# Antibody variants against ribosomal silencing factor RsfS

The target was ribosomal silencing factor RsfS from Alphaproteobacteria: MALIVSTLDAEKAEDIVQIDLRGKTAVADHMVVCSGRSTRQVSALAEKLSERLKDRLGRSARAEGKGQGDWVLLDAGDVVVHIFRPEVREFYQLEKMWQDGSPAPATRPG

The starting antibody Fv, with heavy (HC) and light (LC) chains each numbered sequentially, was: VH: QVQLVQSGAEVKKPGSSVKVSCKASGGSLYSLPISWVRQAPGQGLEYLGWILALYGAAKYNEKFKGRVTITADKSTSTAYMELSSLRSEDTAVYYCARLGPSGTSEPSKDYWGQGTMVTVSS VL: DVVMTQSPLSLPVTLGQPASISCRSSQSLLYSLGNTFLYWFQQRPGQSPRRLIYKVSNRDSGVPDRFSGSGSGTDFTLKISRVEAEDVGVYYCMQMSESPITFGQGTKLEIK

Structure prediction before any mutation:
């Protein structure tokens, strides 16, 4: 987890939030949400993070959405990383999904 | 390139249920939502609800008052919409779609399934 | 629910002439960070809908530049500078600023 956060910070991801999912869902132990200022930066953050997980920890991570660059999901197994453009992050408010103790989508479509 | 492929047309009796599938071909379902929209013959578009498949979380248009159920199977990259207690006014083409606020560096495109005609005949 | 009202509902146009479609919402669609989640879709006969415009004025890729969107608050417009035969179909506005998603009634564009 420290590698994920340090990589995102070094690559200048904004507003990094880490959420403990244990006891809330079986999908992962932690969710990390952050922002990139451009679609290019969002995609680059995902690529750099995948590379470092593989190089430093021998771990594979699956990325979805890199071609679009407005929301990238990186599934590293026990941690799921969500990298957003700020306006998309605000629209979905994914990190607030766990505020009432159960998974529910934001009031927007997604 | 991901495509949304829906199950075939169905003819149903009033009071029964229908379950329409939507498979993400050429990839897996994203964490991004899959939405369901219907269109009665000669009418406009009506939103039913959506699902965030990664977390199994669905939200519904309250107009349908528990008649609609949206689920997903991540292992088969397929989303499902089930509508129960069918009435003749439920006759419509049902679409799955990826709707979102996004614009990207690649061509920003929504993804719509081809539609599934559901006919409820009395 | 946010009511989206389109006018006209039927729009016969001569080839090569401009067309304009109005969409009004029952409340402001201004969202935080200054975004307005107002969208325009085209549905050609026998086809699934296709997005033309996202967030008021941004054309999707592959959408001809004769299509433009404008507006703010509660009043929005889709314009076609020169109508072509391939533009026949029904046009919908849609809002995503408030739950649930709602659509306008549609405007059927036909060639005279």
């Amino acid at each position: 987890m420290a590698l994920i956060v340090s990589t995102l910070d070094a690559e200048k991801a904004e507003d990094i939030v880490q959420i403990d999912l244990r006891g809330k869902t079986a999908v992962a132990d932690h969710m990390v949400v952050c922002s990139g200022r451009s679609t290019r930066q969002v995609s680059a953050l995902a690529e750099k993070l995948s590379e470092r997980l593989k190089d430093r920890l021998g771990r594979s991570a699956r990325a979805e959405g890199k071609g679009q660059g407005d929301w990238v999901l990186l599934d590293a197994g026990d941690v799921v990383v969500h990298i957003f453009r700020p306006e998309v992050r605000e629209f979905y408010q994914l990190e607030k999904m766990w505020q009432d103790g159960s998974p529910a989508p934001a009031t927007r479509p997604g | 390139q991901v495509q949304l492929v829906q199950s075939g047309a169905e003819v149903k009796k009033p009071g029964s249920s229908v379950k329409v599938s939507c498979k993400a071909s050429g990839g897996s379902l994203y964490s991004l939502p899959i939405s369901w929209v219907r269109q009665a013959p000669g009418q406009g578009l009506e939103y039913l609800g959506w699902i965030l498949a990664l977390y199994g979380a669905a939200k519904y248009n309250e107009k349908f008052k528990g008649r609609v159920t949206i689920t997903a199977d991540k292992s088969t990259s397929t989303a499902y919409m089930e509508l129960s207690s069918l009435r003749s006014e439920d006759t419509a083409v049902y679409y799955c779609a990826r709707l979102g606020p996004s614009g990207t560096s690649e061509p920003s495109k929504d993804y719509w399934g081809q539609g599934t005609m559901v006919t409820v005949s009395s | 629910d946010v009511v989206m009202t389109q006018s006209p509902l039927s729009l016969p146009v001569t080839l090569g002439q401009p067309a304009s479609i109005s969409c009004r919402s029952s409340q402001s669609l201004l969202y935080s960070l200054g975004n307005t989640f107002l969208y325009w879709f085209q549905q050609r006969p026998g086809q699934s809908p296709r997005r033309l415009i996202y967030k008021v004025s941004n054309r999707d890729s592959g959408v001809p530049d004769r299509f433009s969107g404008s507006g703010s608050g509660t009043d929005f417009t889709l314009k076609i500078s020169r109508v072509e035969a391939e533009d026949v179909g029904v046009y919908y506005c849609m809002q995503m600023s408030e739950s649930p998603i709602t659509f306008g009634q549609g405007t059927k564009l036909e060639i005279k």

All structures and binding outcomes here were predicted by computation, and none was measured.

## 1. HC P107E and LC M96H

Our first candidate paired HC P107E in CDR-H3 with LC M96H in CDR-L3, and came out ahead of the start in the prediction. The glutamate reached target Q68, whereas proline had lacked a stable partner. Histidine, like methionine, lay against target F91.

The antibody also shifted, bringing HC W50 and L52 onto target M97 while giving up some CDR-H1 contacts. Neither swap could take sole credit, and both entered the incumbent, our best design so far.

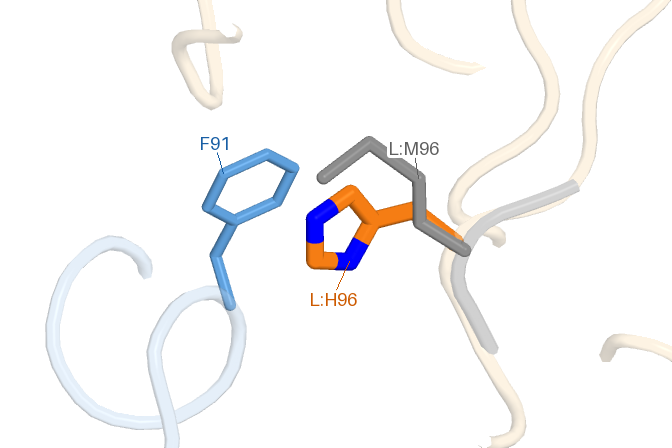
LC M96H beside target F91, with the old binder laid onto the new pose, the old side chain gray, the new orange and the target blue. Throughout, dashed lines are the polar contacts of just the one model drawn; the text follows the consensus of the predictions, so the two can differ.

## 2. HC E107Y

HC E107Y finished about level with the incumbent. Tyrosine kept the contact with target Q68 and added G65, while the HC L99 backbone gained a hydrogen bond to target Y92. Extra contacts brought no clear predicted benefit, so glutamate stayed.

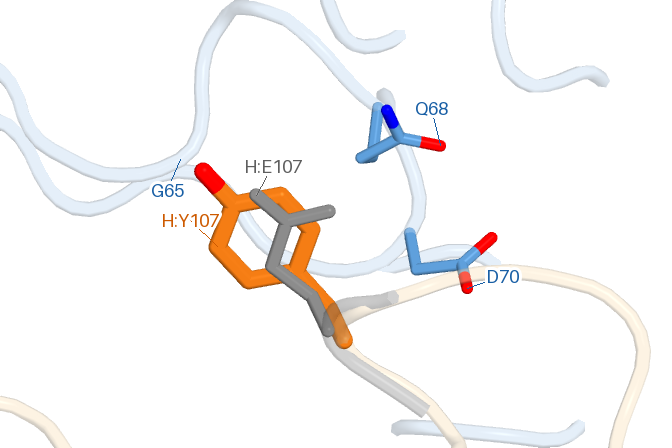
HC E107Y with target G65, Q68 and D70.

## 3. HC K59Y and LC S99I

Combining HC K59Y with LC S99I produced a near tie. In CDR-H2, lysine had touched target M97 and formed a salt bridge with target D100, and tyrosine kept neither. In CDR-L3, isoleucine reached target Q93 as the pose moved, where serine had made no lasting contact. Perhaps gain and loss cancelled. Neither swap was kept.

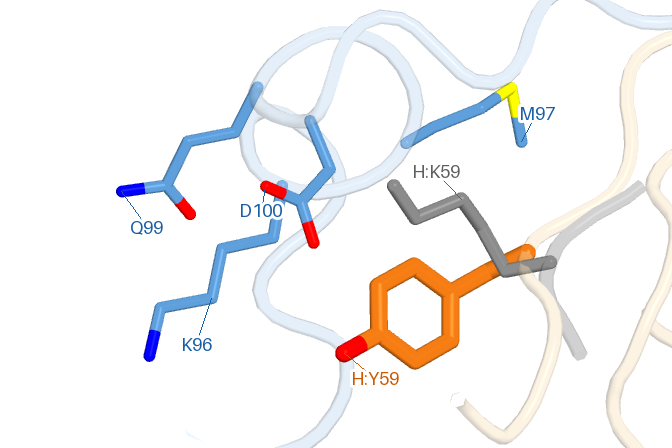
HC K59Y with target K96, M97, Q99 and D100.

## 4. HC Y30F and HC Y55R

With HC Y30F and HC Y55R, the candidate fell far behind in the prediction and was dropped. It could not be placed reliably on the target, leaving us only the old contacts as clues.

HC Y30, in CDR-H1, had hydrogen-bonded to target D75. HC Y55, in CDR-H2, had nestled among target L21, M31, V80, M97 and W98 and hydrogen-bonded to H82. Removing a hydroxyl, putting a charge into a greasy pocket, or both could have done the damage.

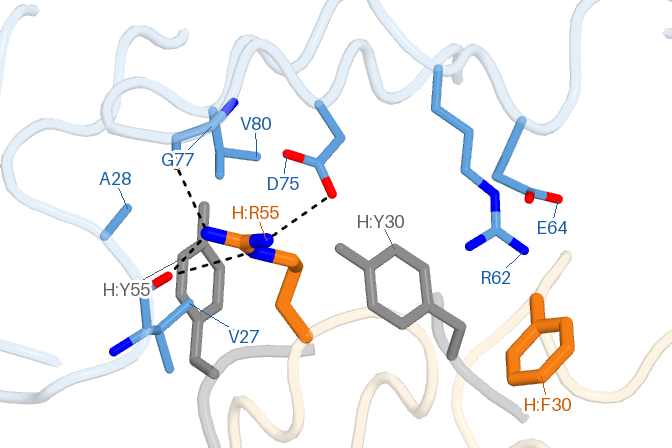
HC Y55R and Y30F with target V27, A28, R62, E64, D75, G77 and V80.

## 5. HC E106H and LC Y31N

Next came HC E106H with LC Y31N, which left the prediction essentially unchanged. Neither residue at HC 106 engaged the target consistently. In CDR-L1, tyrosine had rested against target E90 and Q93, hydrogen-bonding to the latter. Asparagine offered only a hydrogen bond to E90, while LC S32 lost its own bond there and LC L33 left target P86. The incumbent stood.

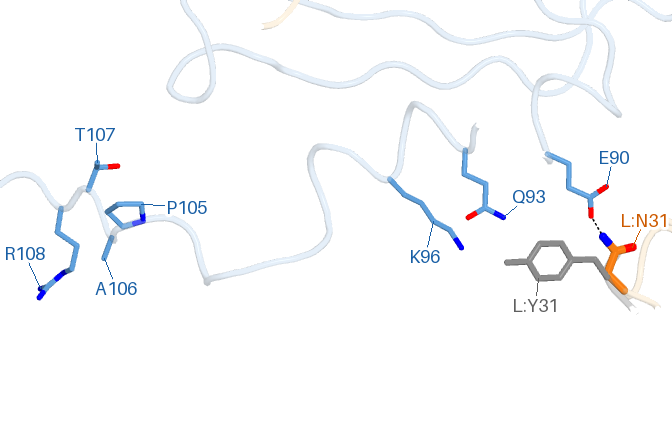
LC Y31N with target residues including E90, Q93 and K96.

## 6. HC P101I and HC S105R

Two CDR-H3 swaps, HC P101I and HC S105R, came out behind and were discarded. Isoleucine covered the same target residues as proline: V88, F91 and Y92. Arginine still touched target Q68 but lacked serine's hydrogen bond to D70, and the pose moved. That missing bond, or the loss of proline's stiffness, may have mattered.

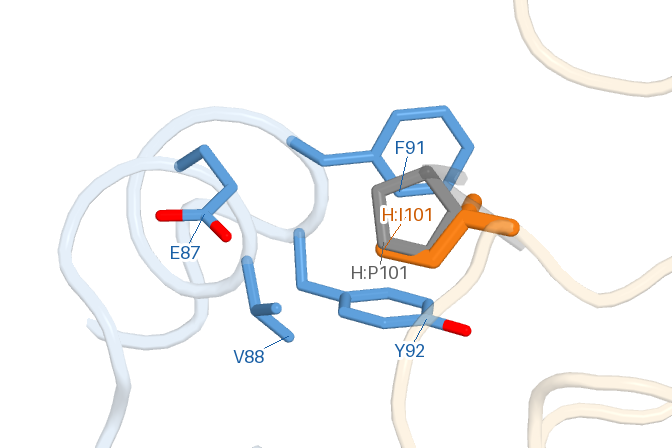
HC P101I with target E87, V88, F91 and Y92.

## 7. LC Y39H and LC K55L

The prediction put LC Y39H plus LC K55L far behind the incumbent. Histidine only grazed target F91, where tyrosine had packed, and leucine in CDR-L2 could not replace lysine's salt bridge to target E87. The antibody shifted and shed heavy-chain contacts too. Either swap might have been costly, and both were left out.

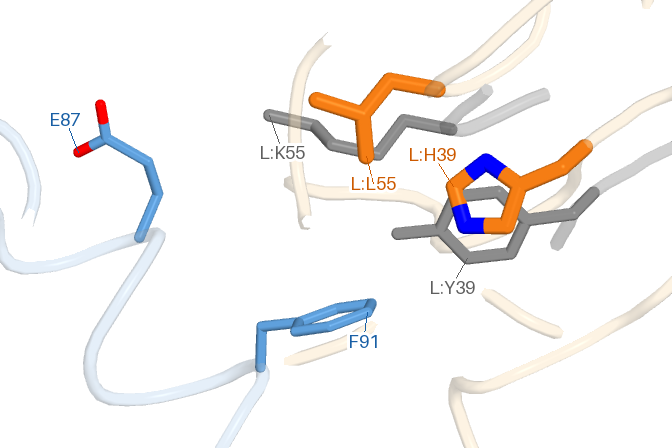
LC K55L and Y39H with target E87 and F91.

## 8. LC L33W

On its own, LC L33W in CDR-L1 trailed the incumbent. Leucine had spanned target P86 and E90, whereas tryptophan touched only E90, though it added a hydrogen bond there. Meanwhile, the bonds from LC S32 to target E90 and from the HC Y55 backbone to target T25 disappeared. The bulky ring may have unsettled the fit.

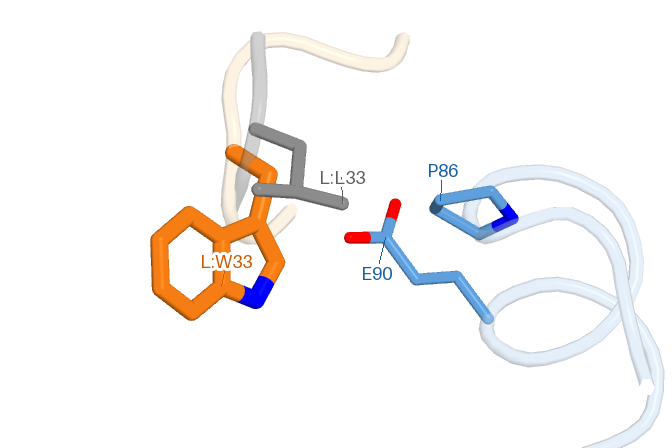
LC L33W with target P86 and E90.

## 9. LC L33K

LC L33K also came out behind in the prediction. You might expect lysine to pair with target E90, but it merely lay against it. The target P86 contact and the same two hydrogen bonds were lost. Together, these two swaps suggested that a moderately sized nonpolar side chain suited this spot, and leucine remained.

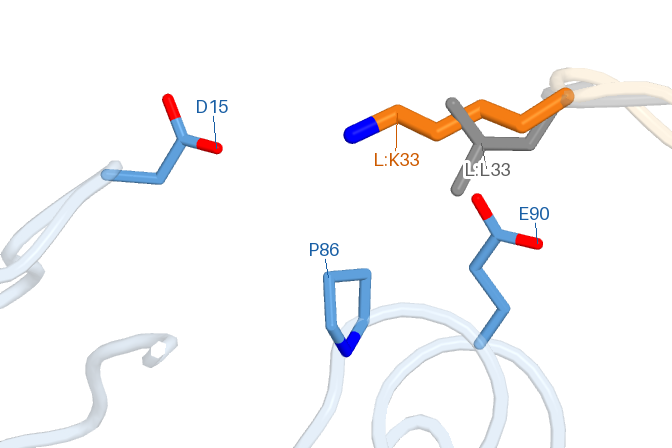
LC L33K with target D15, P86 and E90.

## 10. LC Y31T

LC Y31T moved ahead in the prediction and became the incumbent. Threonine gave up tyrosine's contacts with target Q93, but it both packed against E90 and hydrogen-bonded to it. At E90, tyrosine had supplied only the packing, and asparagine only the bond. A short, branched side chain with a hydroxyl plausibly helped by doing both.

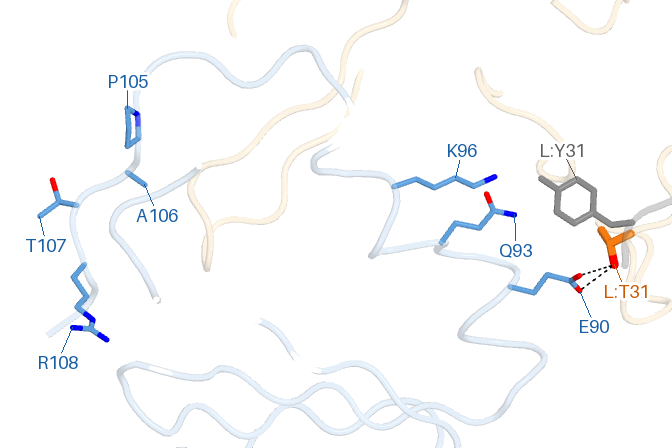
LC Y31T with target residues including E90, Q93 and K96.

## 11. LC H96F and LC E98D

In CDR-L3, LC H96F with LC E98D landed behind the new incumbent. Phenylalanine met target F91 as histidine had, and neither acid at LC 98 held a stable contact. The contacts did not explain the setback, and the pair was set aside.

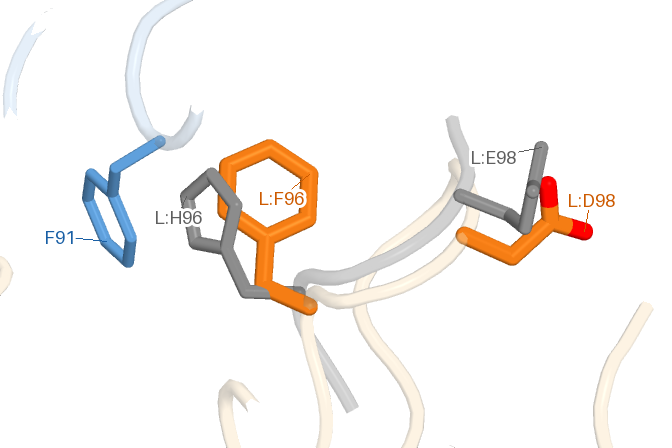
LC H96F and E98D with target F91.

## 12. HC Y55F

HC Y55F removed just a hydroxyl, and came out far behind in the prediction. The ring still sat among target L21, V27, M31, V80 and W98, but lost its hydrogen bond to H82 and its packing against H82 and M97. This pocket apparently needed a polar tip on the aromatic ring, a reading that also fitted the earlier arginine candidate. Tyrosine stayed.

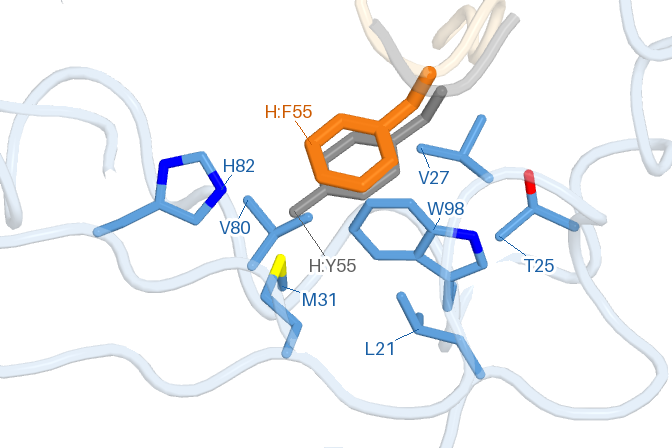
HC Y55F with target L21, T25, V27, M31, V80, H82 and W98.

## 13. HC S31A and HC G100T

HC S31A together with HC G100T roughly matched the incumbent. In CDR-H1, alanine settled against target E64, which serine had only brushed. In CDR-H3, threonine skimmed target F91 and Y92, much as glycine had. The pose shifted and hydrogen bonds to target Y92 and D70 were lost, possibly offsetting any gain. Neither swap was retained.

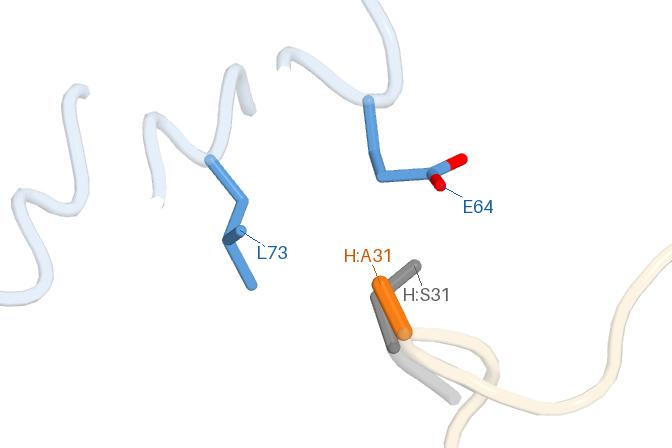
HC S31A with target E64 and L73.

## 14. HC G100S and HC S105K

The candidate carrying HC G100S and HC S105K also ran about even. Serine, like glycine, hardly reached target F91 and Y92, and lysine loosened the contact with target Q68. Nearby, CDR-H3 traded some hydrogen bonds for others, perhaps with little net effect. The incumbent held.

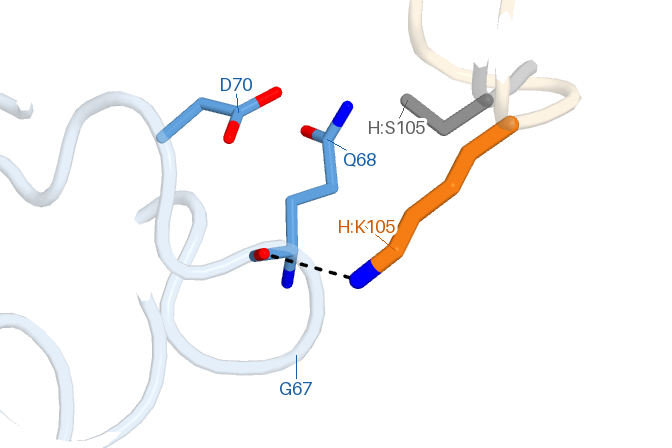
HC S105K with target G67, Q68 and D70.

## 15. HC A53L and HC G100T

HC A53L combined with HC G100T came out ahead in the prediction, and both were kept. Leucine in CDR-H2, like alanine, had no consistent target contact, and threonine again only skimmed target F91 and Y92.

The changes lay elsewhere. HC S28 reached target E64, while HC Y30 exchanged its packing on E64 for a backbone hydrogen bond and met target L73. HC L52 and L54 lost contact with target L94 and L73, respectively. The benefit may have come from loops resettling, but neither swap was tested alone.

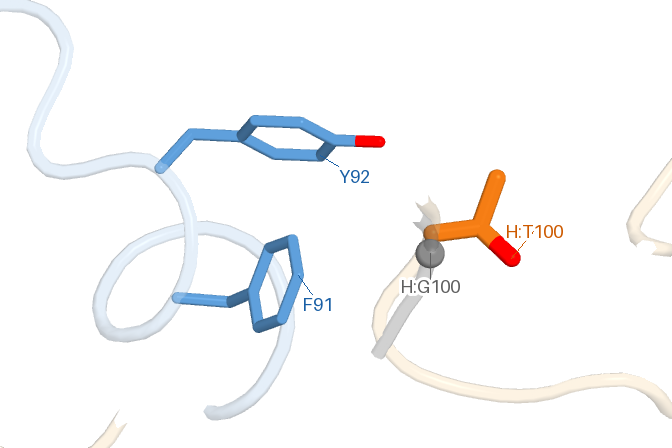
HC G100T with target F91 and Y92.

## What the predictions favored

Candidate 15 was the best overall and finished far ahead of the start, with a confidently predicted interface. It carried HC A53L, G100T and P107E, plus LC Y31T and M96H.

Its sequence was: VH: QVQLVQSGAEVKKPGSSVKVSCKASGGSLYSLPISWVRQAPGQGLEYLGWILLLYGAAKYNEKFKGRVTITADKSTSTAYMELSSLRSEDTAVYYCARLTPSGTSEESKDYWGQGTMVTVSS VL: DVVMTQSPLSLPVTLGQPASISCRSSQSLLTSLGNTFLYWFQQRPGQSPRRLIYKVSNRDSGVPDRFSGSGSGTDFTLKISRVEAEDVGVYYCMQHSESPITFGQGTKLEIK

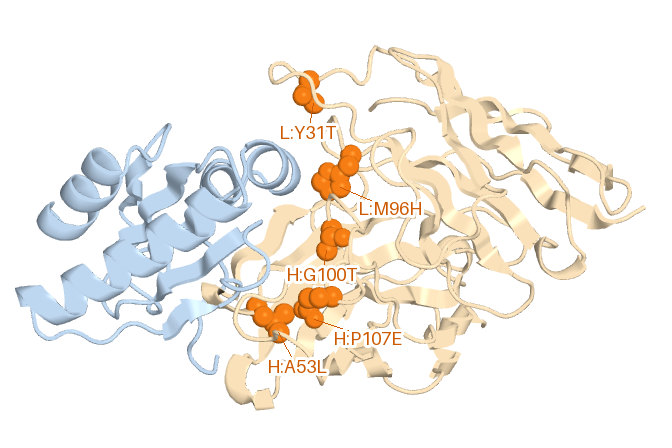
The whole final complex, with the target pale blue, the binder pale orange and side chains that differ from the start as orange spheres.

So what did this target want? Most clearly, the predictions favored tyrosine at HC 55, filling a hydrophobic pocket and hydrogen-bonding to target H82. Around target F91 and Y92, the best design placed rings: HC W50 and P101, and LC F37, Y39 and H96. Target E90 was best served by a small hydroxyl-bearing threonine at LC 31, with leucine at LC 33. LC K55 supplied a positive charge for target E87, and HC Y30 a hydrogen bond for target D75, although both were changed only in paired swaps.

The predictions argued against losing the HC Y55 hydroxyl, putting tryptophan or lysine at LC 33, or giving up the LC K55 salt bridge and LC Y39 packing together. They favored snug packing with well-placed polar partners over simply adding contacts.